The target is a PadR family transcriptional regulator from Brevundimonas.

Target sequence: MSLPHALLTALIERPHSSGLELARRFDKSIGHFWQASHQQIYRELGRLEADGLIASEAEAEARGRKRNYHVLPAGEAALRDWMREADASAPLRDTLMVKLRADAVLGLERSDTPALIAAIEERLTQHREKLAQYENFAVRDMAHPDPDRAVLIRQMILQAGLRHESGWVETLEQALELLKSEAD

Starting minibinder sequence: LVEAFDALLTFLEANGDLLTPRERRRVRFTRDTFKAYQIRVASNSEAGGSEEDNRRHMRGVIAAGLRYIFN

Predicted structure:
Amino acid sequence: MSLPHALLTALIERPHSSGLELARRFDKSIGHFWQASHQQIYRELGRLEADGLIASEAEAEARGRKRNYHVLPAGEAALRDWMREADASAPLRDTLMVKLRADAVLGLERSDTPALIAAIEERLTQHREKLAQYENFAVRDMAHPDPDRAVLIRQMILQAGLRHESGWVETLEQALELLKSEAD
Amino acid sequence: LVEAFDALLTFLEANGDLLTPRERRRVRFTRDTFKAYQIRVASNSEAGGSEEDNRRHMRGVIAAGLRYIFN
């Protein structure tokens, strides 16, 4: 997917970052456009280094645990090549939407509508948590007095995330309202 | 306060010709942030969140938005 390119981008922004520093950036700032686990991040850093796209050096105080990474010329070239690739819009794919259709087709007598409601409620919690995180980033960004181009692009990406998560919350709340009213 | 801020945002959105391109971008960003807050408050009320904490946060979002749009 885009994890290699997200890591290359992050390392160009902050050369000589450690895997831990990158993982923390994904937990906090990078996460509003690309999510990855710490395990995924470390695995991909190893692959990028093996492919000659990044290099690492041991930090003087870190005894084999902390390595600092930077992007090599081949890594920057790979990022630019990827930027030239055409992107197709991914189709909307969501198992919860298929479950909603299945409930409608089966009808109240044959469906397990209470289980669907519980699944929607759990998903809704996840989207609300992400929305709260994006709101906090947005308020922090409002403190920038004269944003440059890089900040404006970051705000545009964050705004897309806000709209995406808000749309999910609103849609799922409407679905719950409908399903709960049909269950009498 | 929430209704007044919503009305202000609505007015600025409807009258974007009176705003600079920078101000229009900031209004849109503020609107999306404020909407996220409104959605969270509705959910938090159902989850039993503190009304005092929600009021404090609301005032913070509104204050940041006002400063952002017009600075």

All structures and binding changes here come from a model's prediction of the interface, not from measurement.

What does Y37→F, in the binder's second helix, do?

Prediction: The design is more likely to bind, by the model, and becomes the running best. The tyrosine only grazes target E135, whereas phenylalanine, which lacks the hydroxyl, rests against it and adds a backbone hydrogen bond. Binder R40 and S43 gain contacts while R28 and D32 lose some, so the benefit may reflect a small shift of the whole helix.

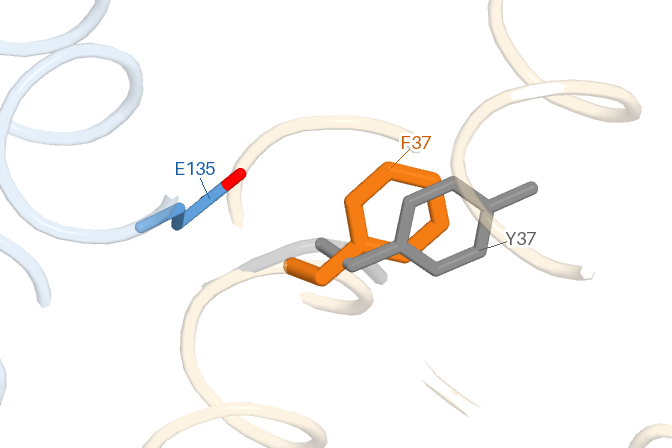
Y37→F beside target E135, with the old side chain gray, the new one orange and the target blue. Here and below, any dashes link polar atoms that lie close in one sampled model; the text counts only contacts that most of the models share.

How do F37→H and S43→R fare together?

Prediction: The pair is expected to hurt badly and is dropped. In the running best, binder F37 meets target E135, and binder S43, further along the helix, hydrogen-bonds to target R128 and E173. The model cannot place the variant reliably, so its contacts are unknown. An arginine might crowd or repel target R128, but neither substitution is tested alone.

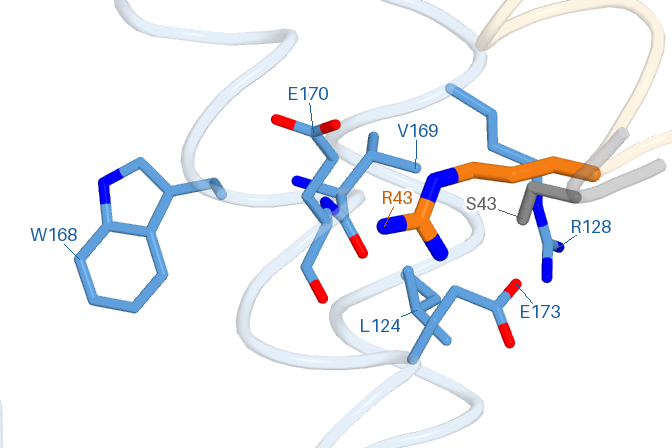
S43→R laid onto the earlier design's pose, near target R128, V169, E170 and E173.

What about R25→F with R28→S, earlier in the second helix?

Prediction: Together they are expected to help, and both join the running best. Binder R25 lies against target L152, while the phenylalanine also covers Q155, M156 and Q159. Binder R28 hardly reaches target Q159, while serine hydrogen-bonds to both Q159 and R163. The ring plausibly suits this partly hydrophobic patch, and serine removes a positive charge near target R163, but their shares of the gain cannot be separated.

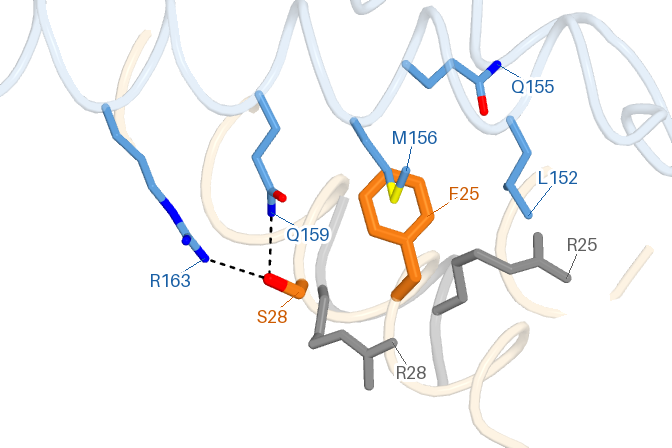
R25→F and R28→S with target L152, Q155, M156, Q159 and R163.

What happens with T30→F and F37→K in the same helix?

Prediction: The model makes this variant less likely to bind, so neither substitution is kept. Binder position 30 touches target M142 either way. The lysine forms a salt bridge with target E135, but binder H57 loses its hydrogen bond to that glutamate. The lysine may displace an existing partner, or the ring at 30 may be too bulky.

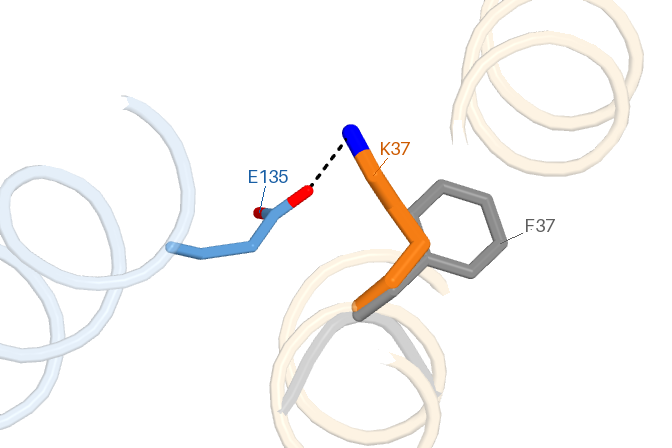
F37→K next to target E135.

What is the effect of A36→L, midway along the second helix?

Prediction: Binding becomes far less likely, by the model, and alanine stays. Alanine sits against target L131, and leucine reaches E135, L162 and S166 as well. However, binder D32 loses its packing against target Q159 and R163, and binder K35 loses its salt bridge to target E170. The larger side chain probably wedges the helices apart.

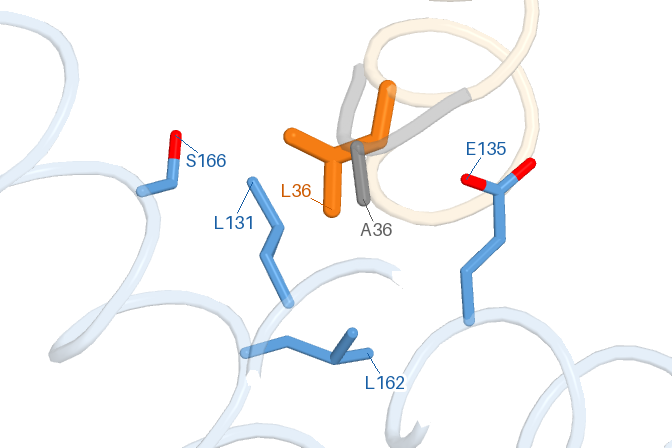
A36→L among target L131, E135, L162 and S166.

And A36→G, combined with R22→A near the start of that helix?

Prediction: This is expected to hurt a great deal, and the running best stands. Binder R22 hydrogen-bonds to the backbone of target P147 and leans on L152, whereas alanine just brushes L152. Glycine at 36 gives up firm contact with target L131 and may also loosen the helix. Either loss could account for the result.

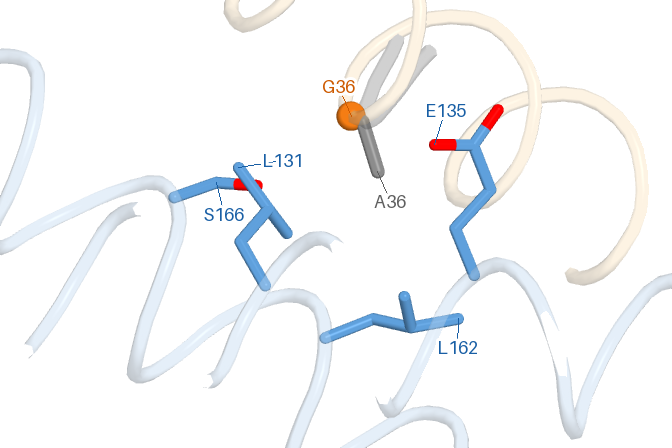
A36→G with target L131, E135, L162 and S166.

Does N71→R, at the binder's C-terminus, change anything?

Prediction: The design is about as likely to bind as before, and N71 remains. Both side chains rest on P145 in a target loop, and the added charge finds no steady partner.

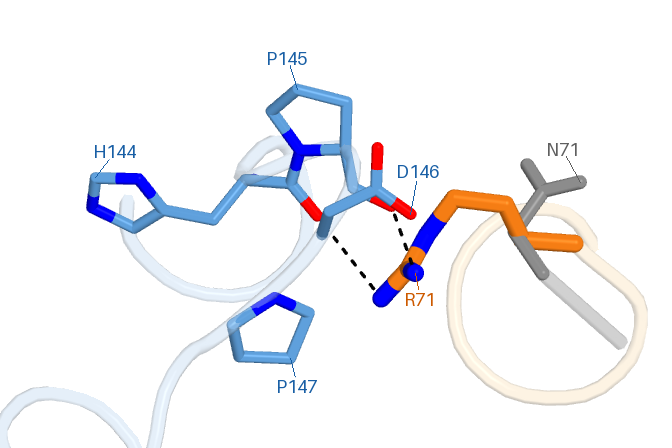
N71→R near target H144, P145, D146 and P147.

How does the design respond to T33→S with R67→P?

Prediction: It is less likely to bind, by the model, and both are set aside. Binder T33 nestles against target A138 and M142, which serine, a methyl group shorter, only skims. In the binder's third helix, R67 has a marginal contact with target A143, and proline has no steady one. Lost packing or a helix disturbed by proline could be responsible.

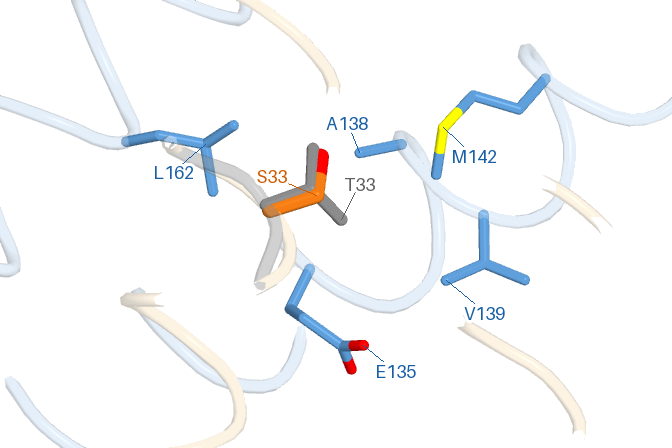
T33→S with target E135, A138, V139, M142 and L162.

What follows from R40→P in the second helix?

Prediction: The substitution is expected to hurt severely, so arginine is retained. Binder R40 lies against target A132 and forms a salt bridge with E135. Proline does neither, and binder S43 also loses its hold on target R128. Since proline cannot donate a backbone hydrogen bond, it probably distorts this stretch of helix too.

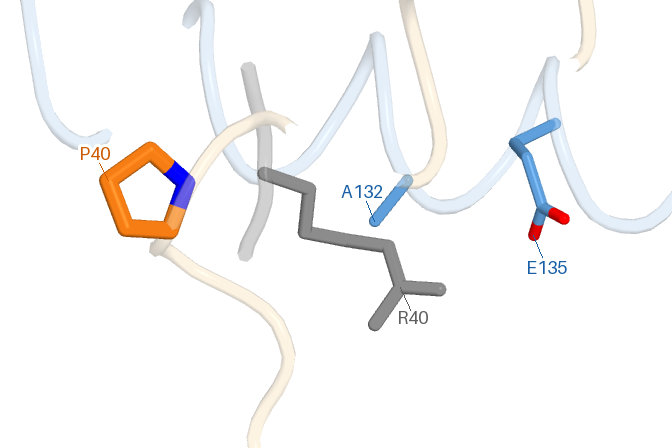
R40→P opposite target A132 and E135.

What does F29→I, an exchange of hydrophobic side chains, do?

Prediction: By the model, the variant is much less likely to bind, and it is not kept. From the second helix, binder F29 spans target A138, M142, Q155, L158 and Q159. Isoleucine keeps only the glutamines, and binder S28 and Y68 lose contacts nearby. The shorter, branched side chain seems unable to fill the hydrophobic hollow that the ring occupies.

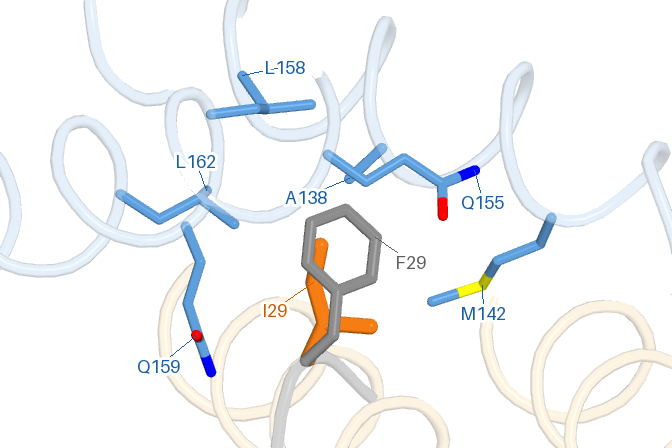
F29→I amid target A138, M142, Q155, L158 and Q159.

What comes of R22→S together with K35→R?

Prediction: The combination is expected to hurt, leaving the running best unchanged. Serine loses the hydrogen bond from binder R22 to the backbone of target P147 and scarcely meets L152. Arginine at 35 keeps the lysine's charge but not its salt bridge to target E170, which suggests that geometry matters as well as charge. Which loss costs more is unresolved.

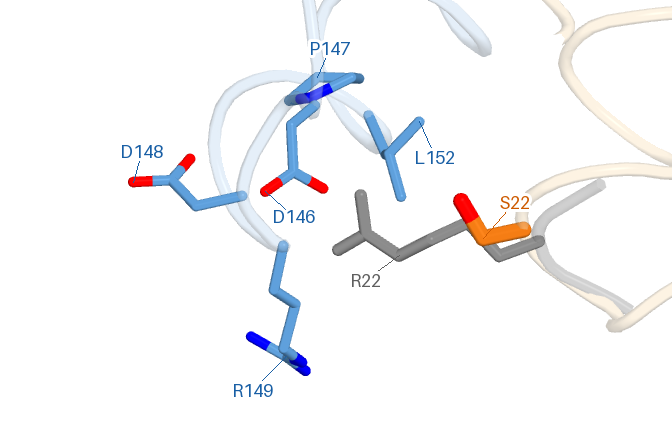
R22→S near target D146, P147, D148, R149 and L152.

How does S50→P, in a binder loop, fare?

Prediction: It is expected to make little difference and is not adopted. Neither residue has a lasting contact with the target, and loops generally accommodate proline more readily than helices do.

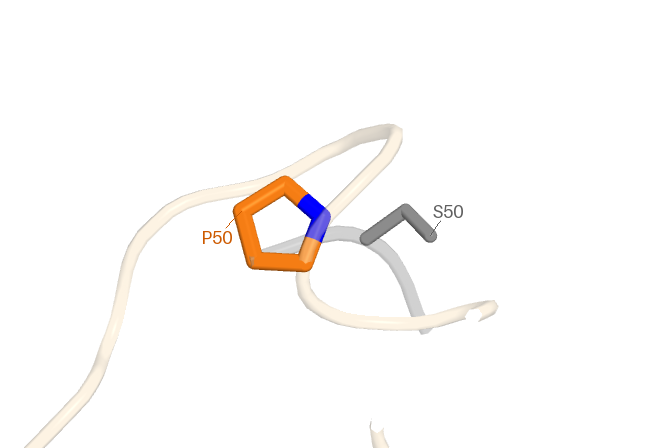
S50→P, with no target residue close enough to be drawn.

What happens with F37→G?

Prediction: The substitution is expected to help, giving a new running best. Glycine gives up nearly all of the ring's contact with target E135. Elsewhere, binder D32 gains packing against target L162, binder R40 a hydrogen bond to target N136, and binder E46 a salt bridge to target R128, while binder I39 and S43 lose contacts. Removing the ring may let the helix settle differently, outweighing glycine's usual cost to helix stability.

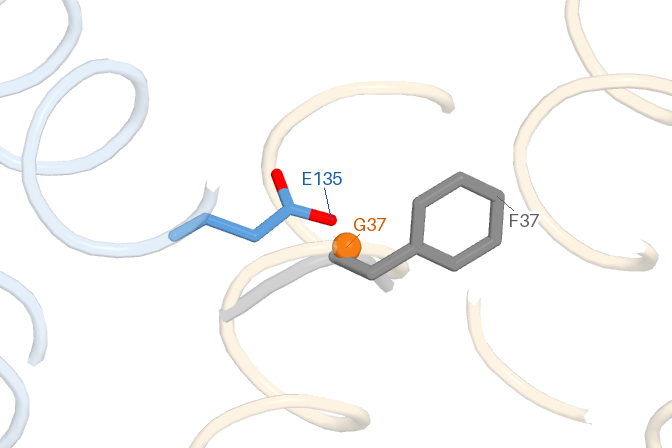
F37→G beside target E135.

What does S43→A, late in the second helix, do?

Prediction: The modelled likelihood of binding hardly moves, and serine stays. Both residues sit against target R128. The serine makes no hydrogen bond to the target in this running best, which may be why its hydroxyl is dispensable.

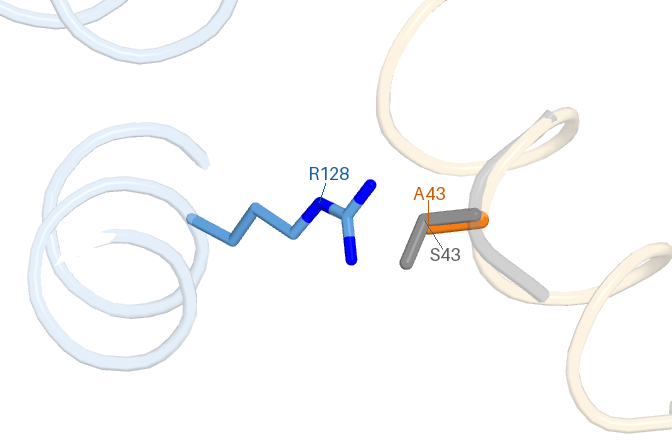
S43→A next to target R128.

What about R40→K?

Prediction: This is expected to be roughly neutral and is not carried forward. Lysine lacks the arginine's hydrogen bond to the backbone of target A132, but preserves the packing there, the salt bridge to E135 and the hydrogen bond to N136. Either long, positive side chain appears to serve.

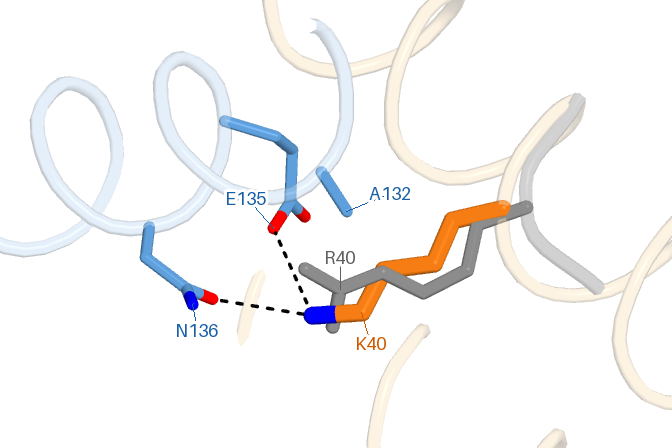
R40→K with target A132, E135 and N136.

How does R26→G, early in the second helix, affect the design?

Prediction: The model finds it about equally likely to bind, so R26 is left in place. The arginine's salt bridge to target D146 disappears, and glycine offers nothing in its place. An ion pair with a loop at the edge of the interface may contribute little, since water competes for both charges.

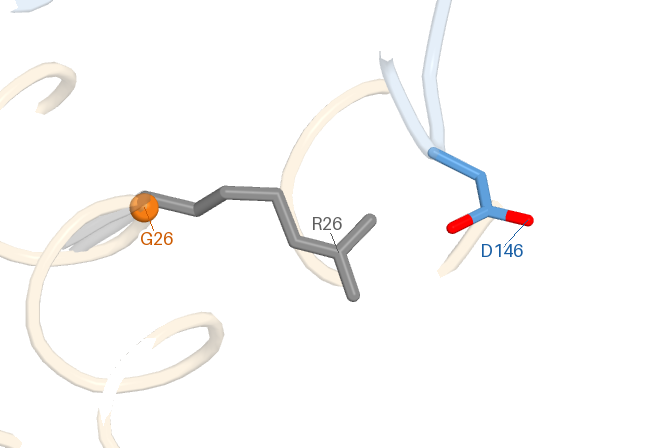
R26→G near target D146.

Which design ranks highest overall?

Prediction: The best carries R25→F, R28→S and Y37→G, the last by way of phenylalanine. By the model, it is far more likely to bind than the start, and its interface is predicted with confidence.

Final sequence: LVEAFDALLTFLEANGDLLTPRERFRVSFTRDTFKAGQIRVASNSEAGGSEEDNRRHMRGVIAAGLRYIFN

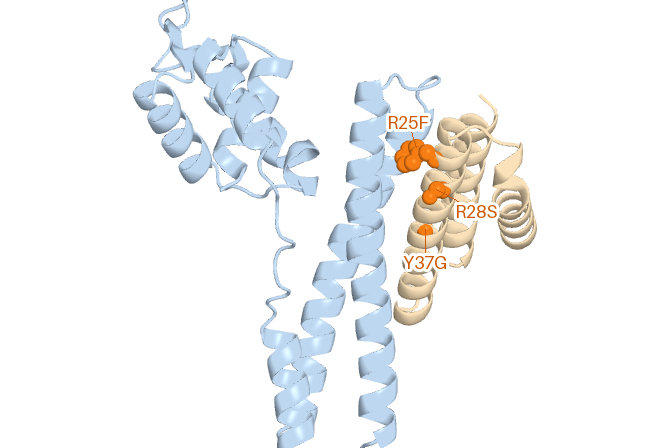
The final complex, with the target pale blue, the binder pale orange and the side chains that differ from the start as orange spheres.

What does this target want from a binder?

The predictions favor a closely fitting second helix with a hydrophobic center. On the binder, that means an aromatic ring at 29 against target A138, M142 and L158, and a small alanine at 36 against target L131. Position 37 does best as glycine among the residues tried. On the evidence of paired substitutions only, they also favor F25 over target L152 and M156, S28 beside target Q159 and R163, and keeping T33.

Around that center, they favor arginine or lysine at binder position 40 for target E135, and probably R22 for the backbone of target P147 and K35 for target E170. Binder positions 26, 50 and 71 tolerate the changes tried, and 43 accepts serine or alanine. The predictions argue against bulk at 36, losing the ring at 29 and proline in the binding helix. They also warn against judging a substitution by its own new contacts, which can come at its neighbors' expense.